# Nanobody variants against an NlpE C-terminal OB domain-containing protein

The target was an NlpE C-terminal OB domain-containing protein from Vibrionaceae.

Target sequence: MLTTRSRIKTVSLLFTFLLSACSSEPYVGETETMEGVYTWGHEVHSFQPCNTDKYYWVEGQDSVLKPLIEEASKLQAEQEEPYQPIYVKIKAEIEPQVTTGFAADYDGAIKILAVQESHSSVPKQCKAPL

Starting nanobody (binder), numbered sequentially along the chain: QVQLVESGGGLVQAGGSLRLSCAASGRTSSIKAYGWFRQAPGKERESVAAIYAKIPITHYADSVKGRFTISRDNSKNTVYLQMNSLKPEDTAVYYCAAGARLEDNPDGYIDYWGQGTQVTVSS

Co-folded model of the target and the binder:
Amino acid sequence: MLTTRSRIKTVSLLFTFLLSACSSEPYVGETETMEGVYTWGHEVHSFQPCNTDKYYWVEGQDSVLKPLIEEASKLQAEQEEPYQPIYVKIKAEIEPQVTTGFAADYDGAIKILAVQESHSSVPKQCKAPL
Amino acid sequence: QVQLVESGGGLVQAGGSLRLSCAASGRTSSIKAYGWFRQAPGKERESVAAIYAKIPITHYADSVKGRFTISRDNSKNTVYLQMNSLKPEDTAVYYCAAGARLEDNPDGYIDYWGQGTQVTVSS
């Protein structure tokens, strides 16, 4: 009366591939929304994307850049210290690296097309390497 | 690998000045920034000043603004901290530091440290 059949289970190893969407570095001609730190001052016009060690020379139309430059100048005067960081969320176009002048010391160049957000409170992940 | 060697520490009276030097050697081309840190007895190490390796962006702790100046001399591969109007509160071991990459370490990603140089400010 009643034999218990042992079920032999075929163990299929299902490899679940987790696709991590790693941010690739921007390429020339790419337009993208970026967040990072804007710095303007003597010999400096810089954008550093959050969570990176890259800093880009900044270009753009005067009408787009003027509010950022005015904010940077105000912060410099208030803090009595140059190079005050401004957090920005921007739409920007990646430009060819500039090989002359101050811009040649940067990892690349961007053209800021629009400023979507700006303020002086910088998130922790956006701060400089040191 | 990168080596950092500090020098220029010593004993100085309050109101005096001192210049620290940090000589960098080895594979320095990957360094993105240099900094000075300090640690007083019984206290946590704190940031003092930082400078980008290739562009002139600098940062200072509030407690040293207007008194301390960080600079670099690329021909000597050396970073300096000019300390003016010294106070007894500036007494600490001063460390040179260097960072190559920013990661998920928001206190600064520091790849290399020097051994430190003592600064003592007497009243």
């Amino acid at each position: 009366m009643l034999t218990t059949r042992s079920r032999i289970k075929t163990v299929s190893l299902l490899f679940t591939f987790l696709l991590s969407a790693c941010s690739s570095e921007p390429y020339v001609g790419e337009t993208e929304t970026m967040e990072g730190v804007y710095t303007w001052g003597h010999e400096v016009h810089s954008f550093q994307p959050c969570n990176t060690d890259k800093y880009y020379w900044v270009e753009g139309q005067d009408s787009v850049l003027k509010p950022l430059i005015e904010e940077a100048s105000k912060l410099q005067a208030e803090q009595e210290e140059p190079y005050q960081p401004i957090y920005v969320k921007i739409k920007a176009e990646i430009e060819p690296q500039v090989t002359t002048g101050f811009a040649a010391d940067y990892d690349g160049a961007i053209k800021i097309l629009a400023v979507q957000e700006s303020h002086s409170s910088v998130p922790k992940q956006c701060k400089a390497p040191l | 690998q990168v080596q950092l060697v500090e020098s220029g520490g010593g004993l100085v009276q309050a109101g005096g000045s001192l210049r620290l030097s940090c000589a960098a050697s080895g594979r320095t081309s990957s360094i993105k920034a240099y900094g000075w840190f300090r640690q007083a007895p019984g206290k946590e190490r704190e940031s003092v000043a930082a400078i980008y390796a290739k562009i002139p962006i600098t940062h200072y702790a509030d407690s040293v603004k207007g008194r301390f100046t960080i600079s670099r001399d690329n021909s000597k591969n050396t970073v300096y901290l000019q300390m003016n109007s010294l106070k007894p509160e500036d007494t600490a071991v001063y460390y040179c530091a260097a960072g190559a990459r920013l990661e998920d370490n928001p206190d600064g990603y520091i790849d290399y440290w020097g051994q430190g140089t003592q600064v003592t400010v007497s009243s």

All structures and effects on binding described here were predicted by computer, and none was measured.

## G99→L

G99 in the binder's CDR3 only grazed target L130. Replacing it with leucine was predicted to be advantageous, and the variant became the working design. L99 lay against target P129 and L130, probably supplying nonpolar surface that glycine lacked. Nearby, binder L102 gained a backbone hydrogen bond to target D53, and binder E103 met target N51 and T52.

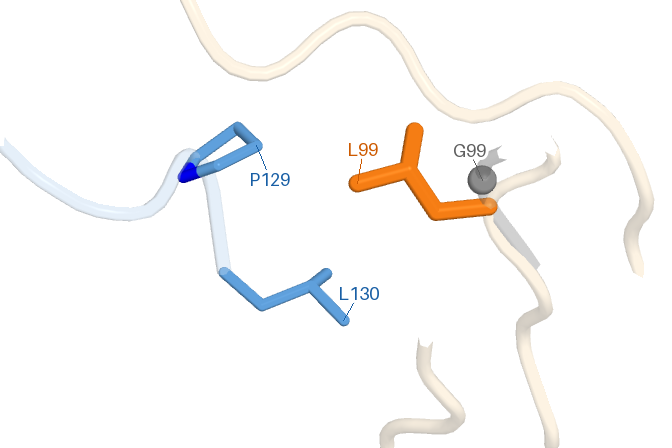
G99→L beside target P129 and L130, with the old side chain gray, the new one orange and target residues blue. Dashes in these pictures mark polar contacts in a single prediction; only those that persist from model to model count as bonds in the text.

## I55→K

I55 in CDR2 rested against target Y55, D105 and Y106. With lysine there, computed binding went down sharply. The binder could not be placed reliably, so its new contacts were unknown. A flexible, charged chain was presumably a poor substitute beside two aromatic rings, despite the neighboring aspartate.

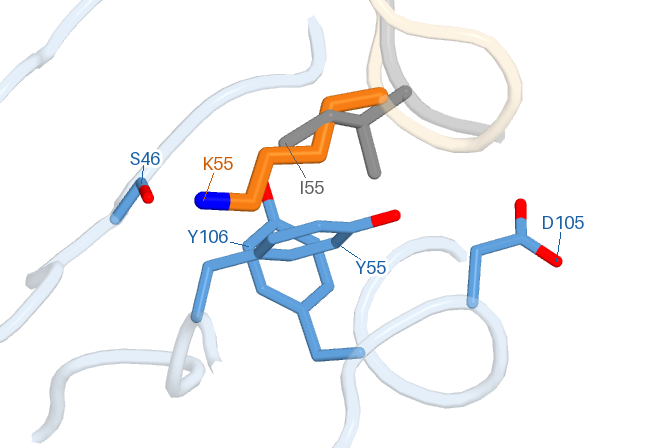
I55→K laid onto the earlier pose, with target S46, Y55, D105 and Y106.

## G108→Y

G108 in CDR3 had only marginal contact with target P129. The tyrosine variant was inferior by the score. The binder shifted, Y108 merely brushed target V11, and binder Y60 and L102 lost their backbone hydrogen bonds to target E81 and D53. The ring may have been too bulky for the previous arrangement.

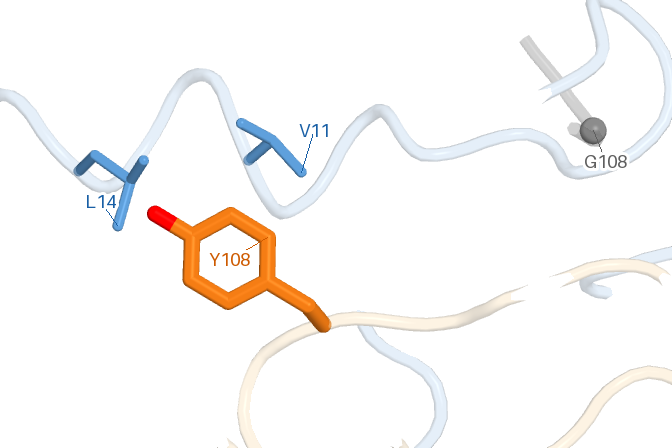
G108→Y near target V11 and L14, with the old binder laid onto the new pose.

## Y34→K + D104→K + N105→P

Y34 in CDR1 lightly touched target L130. In CDR3, D104 hydrogen-bonded to target N51, and N105 lay against target P129. The modelled interaction got weaker with these replacements. K34 still only skimmed target L130, neither K104 nor P105 held a steady contact, and binder D107 lost a salt bridge to target K124. Disruption of CDR3 was a plausible cause, though no replacement was tested alone.

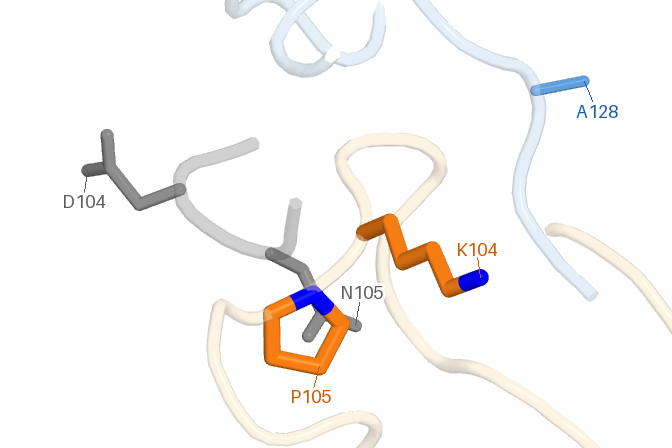
D104→K + N105→P near target A128, with the old binder laid onto the new pose.

## I55→L + L99→R + L102→I

Binder I55 contacted target Y55, D105 and Y106, and binder L99 covered target P129 and L130. L102 in CDR3 also touched target P129, while its backbone bonded to target D53. The combination was predicted to be damaging. L55 kept the same partners, but R99 retained only target L130, I102 had no stable partner, and binder E103 left target N51, T52 and D53. The losses pointed toward CDR3 without singling out a replacement.

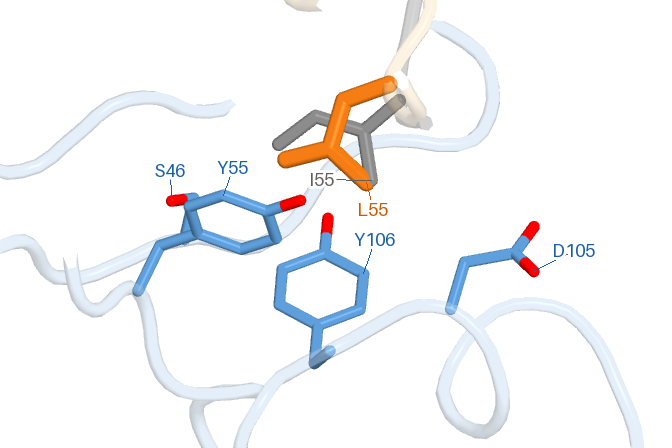
I55→L, one of this variant's replacements, with target S46, Y55, D105 and Y106.

## I55→L

Here the only change was at binder I55, the neighbor of target Y55, D105 and Y106. Computed binding went down. Leucine stayed with both tyrosines but missed target D105, and the binder lost contacts from D104 to target N51 and from I110 to target L130. Since leucine had reached D105 in the preceding variant, the explanation may lie in a subtler preference for isoleucine's shape.

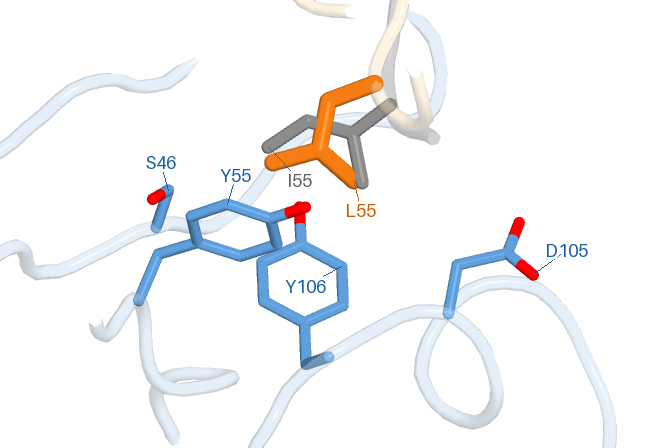
I55→L alone, with target S46, Y55, D105 and Y106.

## K32→Y + E103→F + G108→L

K32 in CDR1 leaned on target D53. Binder E103 touched target N51 and T52 and made a backbone hydrogen bond to D53, despite their like charges, while binder G108 grazed target P129. This variant was far inferior by the score, and no trustworthy binding position emerged. Lost charge complementarity at 32 or added bulk in CDR3 could have contributed.

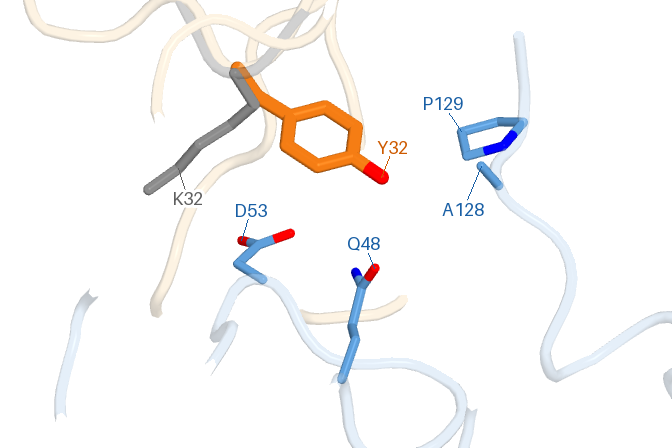
K32→Y laid onto the earlier pose, with target Q48, D53, A128 and P129.

## L102→N

Binder L102 sat against target P129, its backbone bonded to target D53. Asparagine made the modelled interaction weaker. N102 found no lasting contact, and binder E103 also came away from target N51, T52 and D53, although binder R101 gained a salt bridge to D53. Leucine's nonpolar side chain had probably helped seat this stretch of the loop.

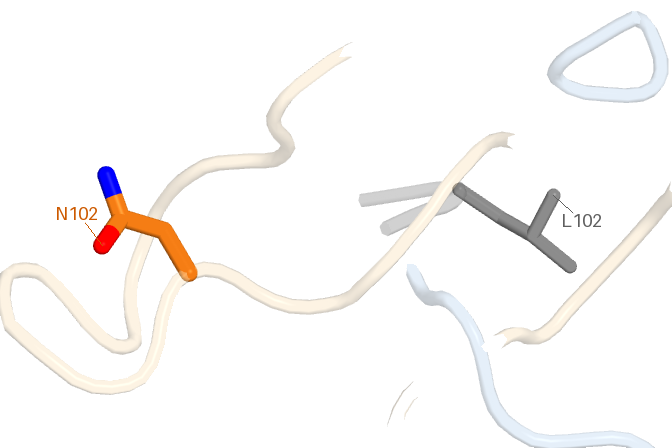
L102→N with the old binder laid onto the new pose and no target residue close enough to draw.

## E103→P

Binder E103 lay along target N51 and T52, with a backbone bond to target D53 and its charge close to that same acid. Proline was predicted to be damaging. P103 touched target T52 and D53, but the hydrogen bonds from binder 102–104 to target D53 and N51 disappeared. Proline lacks a backbone NH and restricts loop geometry, which likely outweighed any relief of charge repulsion.

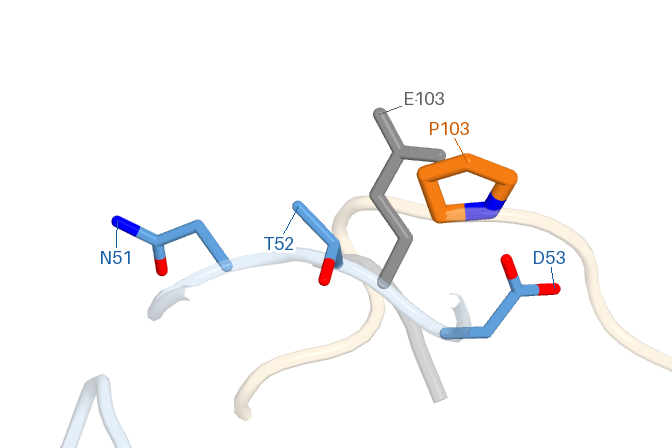
E103→P with target N51, T52 and D53.

## K32→D + I55→L + R101→Y

Binder K32 contacted target D53, which R101 in CDR3 only just reached, and binder I55 met target Y55, D105 and Y106. Computed binding fell steeply, and the prediction settled on no dependable arrangement. I55→L alone had cost less, suggesting that removing two positive charges and adding a negative one near target D53 did further harm.

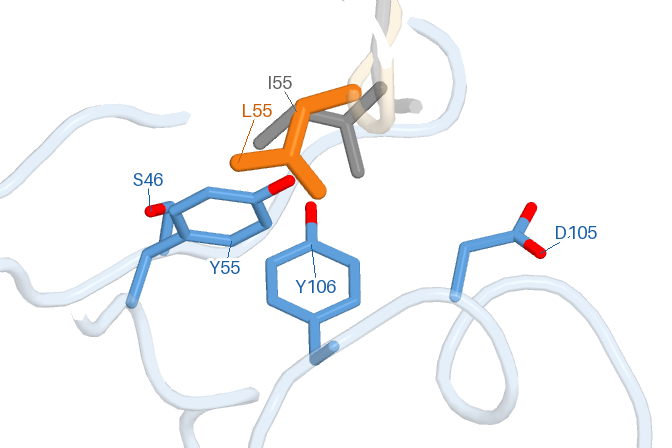
I55→L laid onto the earlier pose, with target S46, Y55, D105 and Y106.

## Y52→V + P56→L + L102→F

In CDR2, Y52 hydrogen-bonded to target Q48 and lay against target Y55, while P56 touched target V44. Binder L102 engaged target D53 and P129. Together the replacements were inferior by the score. V52 kept only target Y55, L56 moved to target E43 and Y83, and F102 spread over target T52, D53, Y55 and P129. That broader coverage apparently did not offset the lost hydrogen bonds to target Q48, D53 and E81, the last from binder Y60.

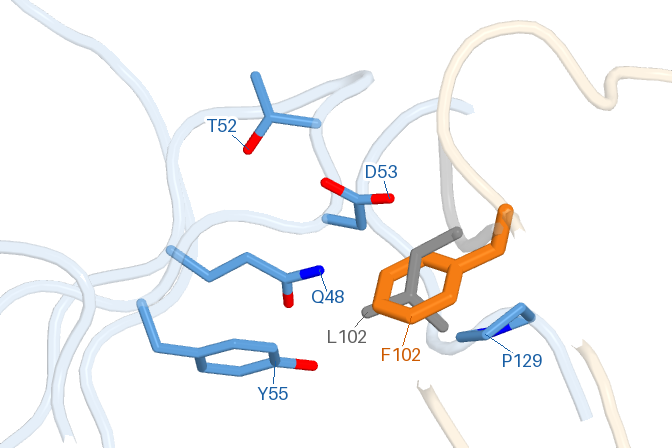
L102→F with target Q48, T52, D53, Y55 and P129.

## Y52→F

This replacement removed just the hydroxyl of binder Y52, the residue bonded to target Q48 and resting on target Y55. The modelled interaction got weaker. F52 kept the ring contact but lost the bond, and binder D104 stopped bonding to target N51. A polar group therefore seemed useful at position 52.

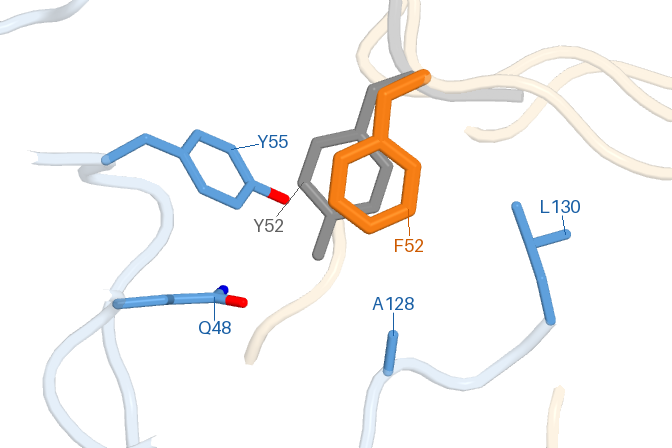
Y52→F with target Q48, Y55, A128 and L130.

## Y52→R

Binder Y52, the partner of target Q48 and Y55, was next exchanged for arginine. Computed binding went up, and this variant, retaining L99, became the working design. R52 lay along target Y55 and hydrogen-bonded both to it and to the backbone of target L130. Binder A33 and L102 gained contacts with target L130 and Y55, respectively. Arginine probably suited the site by combining a flat surface with far-reaching hydrogen-bond donors.

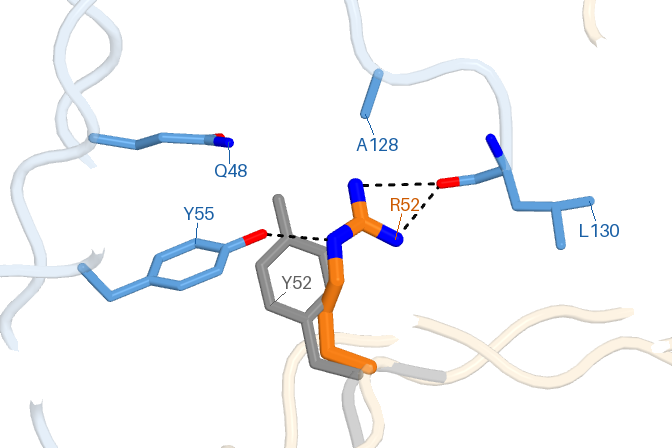
Y52→R with target Q48, Y55, A128 and L130.

## K32→R

In the working design, binder K32 rested on target D53. By the score, arginine was inferior. R32 formed salt bridges to target D53 and D107 and bonded to the D53 backbone, but it approached the positive target K54. Binder L102 also lost target D53, Y55 and P129. In this setting, the new bonds may have come at the expense of CDR3.

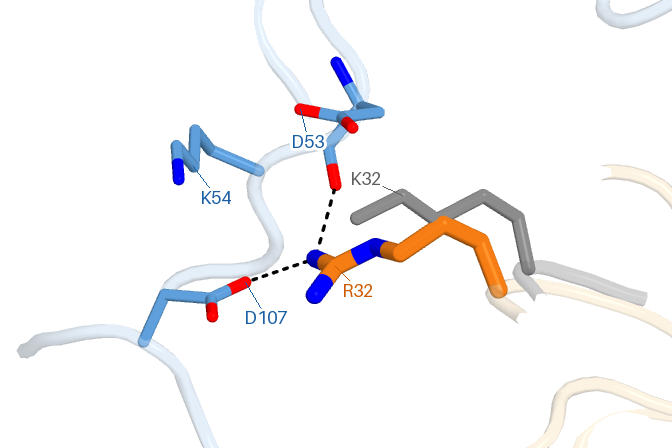
K32→R with target D53, K54 and D107.

## A33→S

A33 in CDR1 touched target L130. Serine at this position was predicted to be damaging. S33 kept that contact, but binder R52 lost its close fit with target Y55 and its bond to target L130, and binder I55 left target D105. A hydroxyl may have suited the leucine's surroundings poorly, though the local contact did not explain these wider changes.

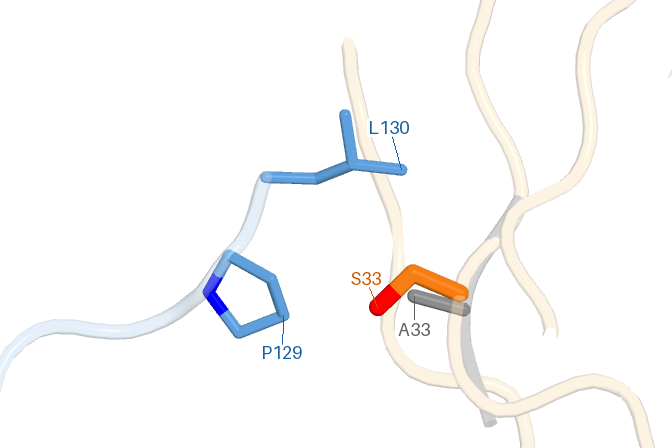
A33→S with target P129 and L130.

## K32→R + Y34→W + D111→I

Binder K32 touched target D53, binder Y34 skimmed target L130, and D111 in CDR3 had no consistent partner. The modelled interaction got stronger, and all three replacements entered the working design. R32 bonded to the target D53 backbone and formed salt bridges with target D53 and D107. W34 remained peripheral to target L130, whereas I111 settled against it.

The binder also shifted. Its R52 traded hydrogen bonds to target Y55 and L130 for a salt bridge to target D53, and its I57 reached target Y55. Because K32→R alone had been unfavorable, the gain presumably depended on one or both accompanying replacements, perhaps through the added nonpolar contact at L130.

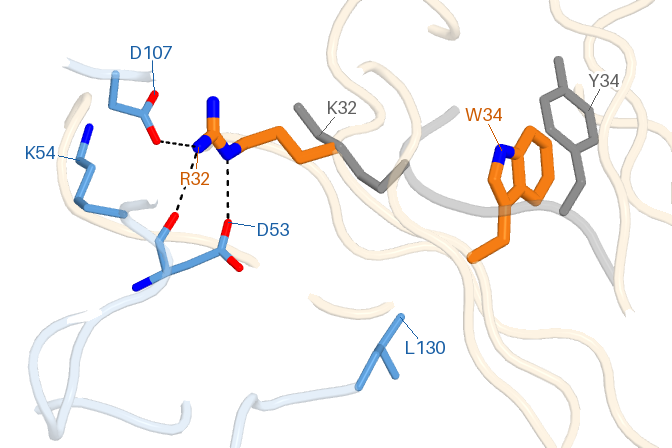
K32→R + Y34→W with target D53, K54, D107 and L130.

## I57→W

I57 in CDR2 fitted against target T39, V44 and Y55. Tryptophan was predicted to be severely damaging. W57 left all three for target Y83, binder R52 lost its salt bridge to target D53, and binder A50 lost target L130. The large ring probably could not fit where isoleucine had sat.

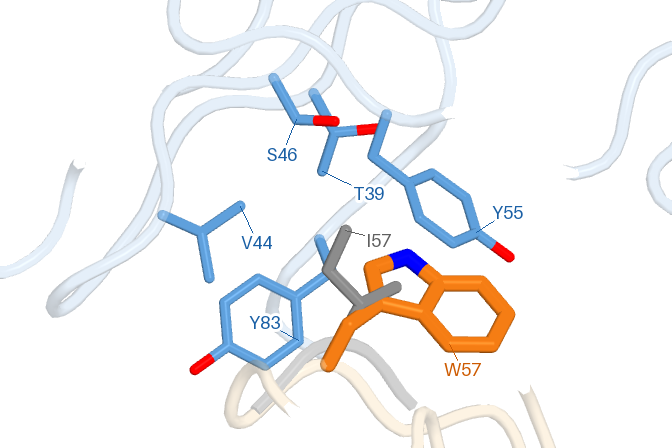
I57→W with target T39, V44, S46, Y55 and Y83.

## The final design and what the target favors

The best design overall carried K32→R + Y34→W + Y52→R + G99→L + D111→I. It was far superior to the starting nanobody by the score, and its interface was predicted with confidence.

Final sequence: QVQLVESGGGLVQAGGSLRLSCAASGRTSSIRAWGWFRQAPGKERESVAAIRAKIPITHYADSVKGRFTISRDNSKNTVYLQMNSLKPEDTAVYYCAALARLEDNPDGYIIYWGQGTQVTVSS

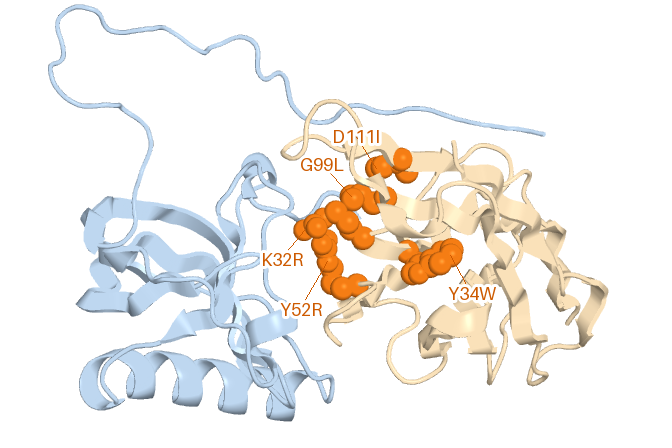
The whole final complex, with the target pale blue, the binder pale orange and side chains that differ from the start as orange spheres.

The predictions favored compact nonpolar residues in CDR2. Binder I55 lay against target Y55, D105 and Y106, binder P56 against target E43 and V44, and binder I57 against target T39, V44 and Y55. No replacement tried at 55 or 57 matched isoleucine, with lysine at 55 and tryptophan at 57 especially costly.

They also favored nonpolar cover for target P129 and L130, supplied by binder L99, Y109, I111, A50 and framework F37. Around target D53 and D107 they favored positive charge, from binder R52 and R32, although R32 was part of an improvement only alongside W34 and I111. Binder P106 and D107 held target K54 through a backbone hydrogen bond and a salt bridge, and framework Y60 and K65 rested on target E81.

The predictions argued against purely nonpolar residues at binder position 52 and, in the earlier pose, against serine at 33, asparagine at 102, proline at 103 and tyrosine at 108. Both combinations that removed the positive charge at 32 fared very poorly, though that change was never isolated. New contacts tended not to pay when they displaced existing ones.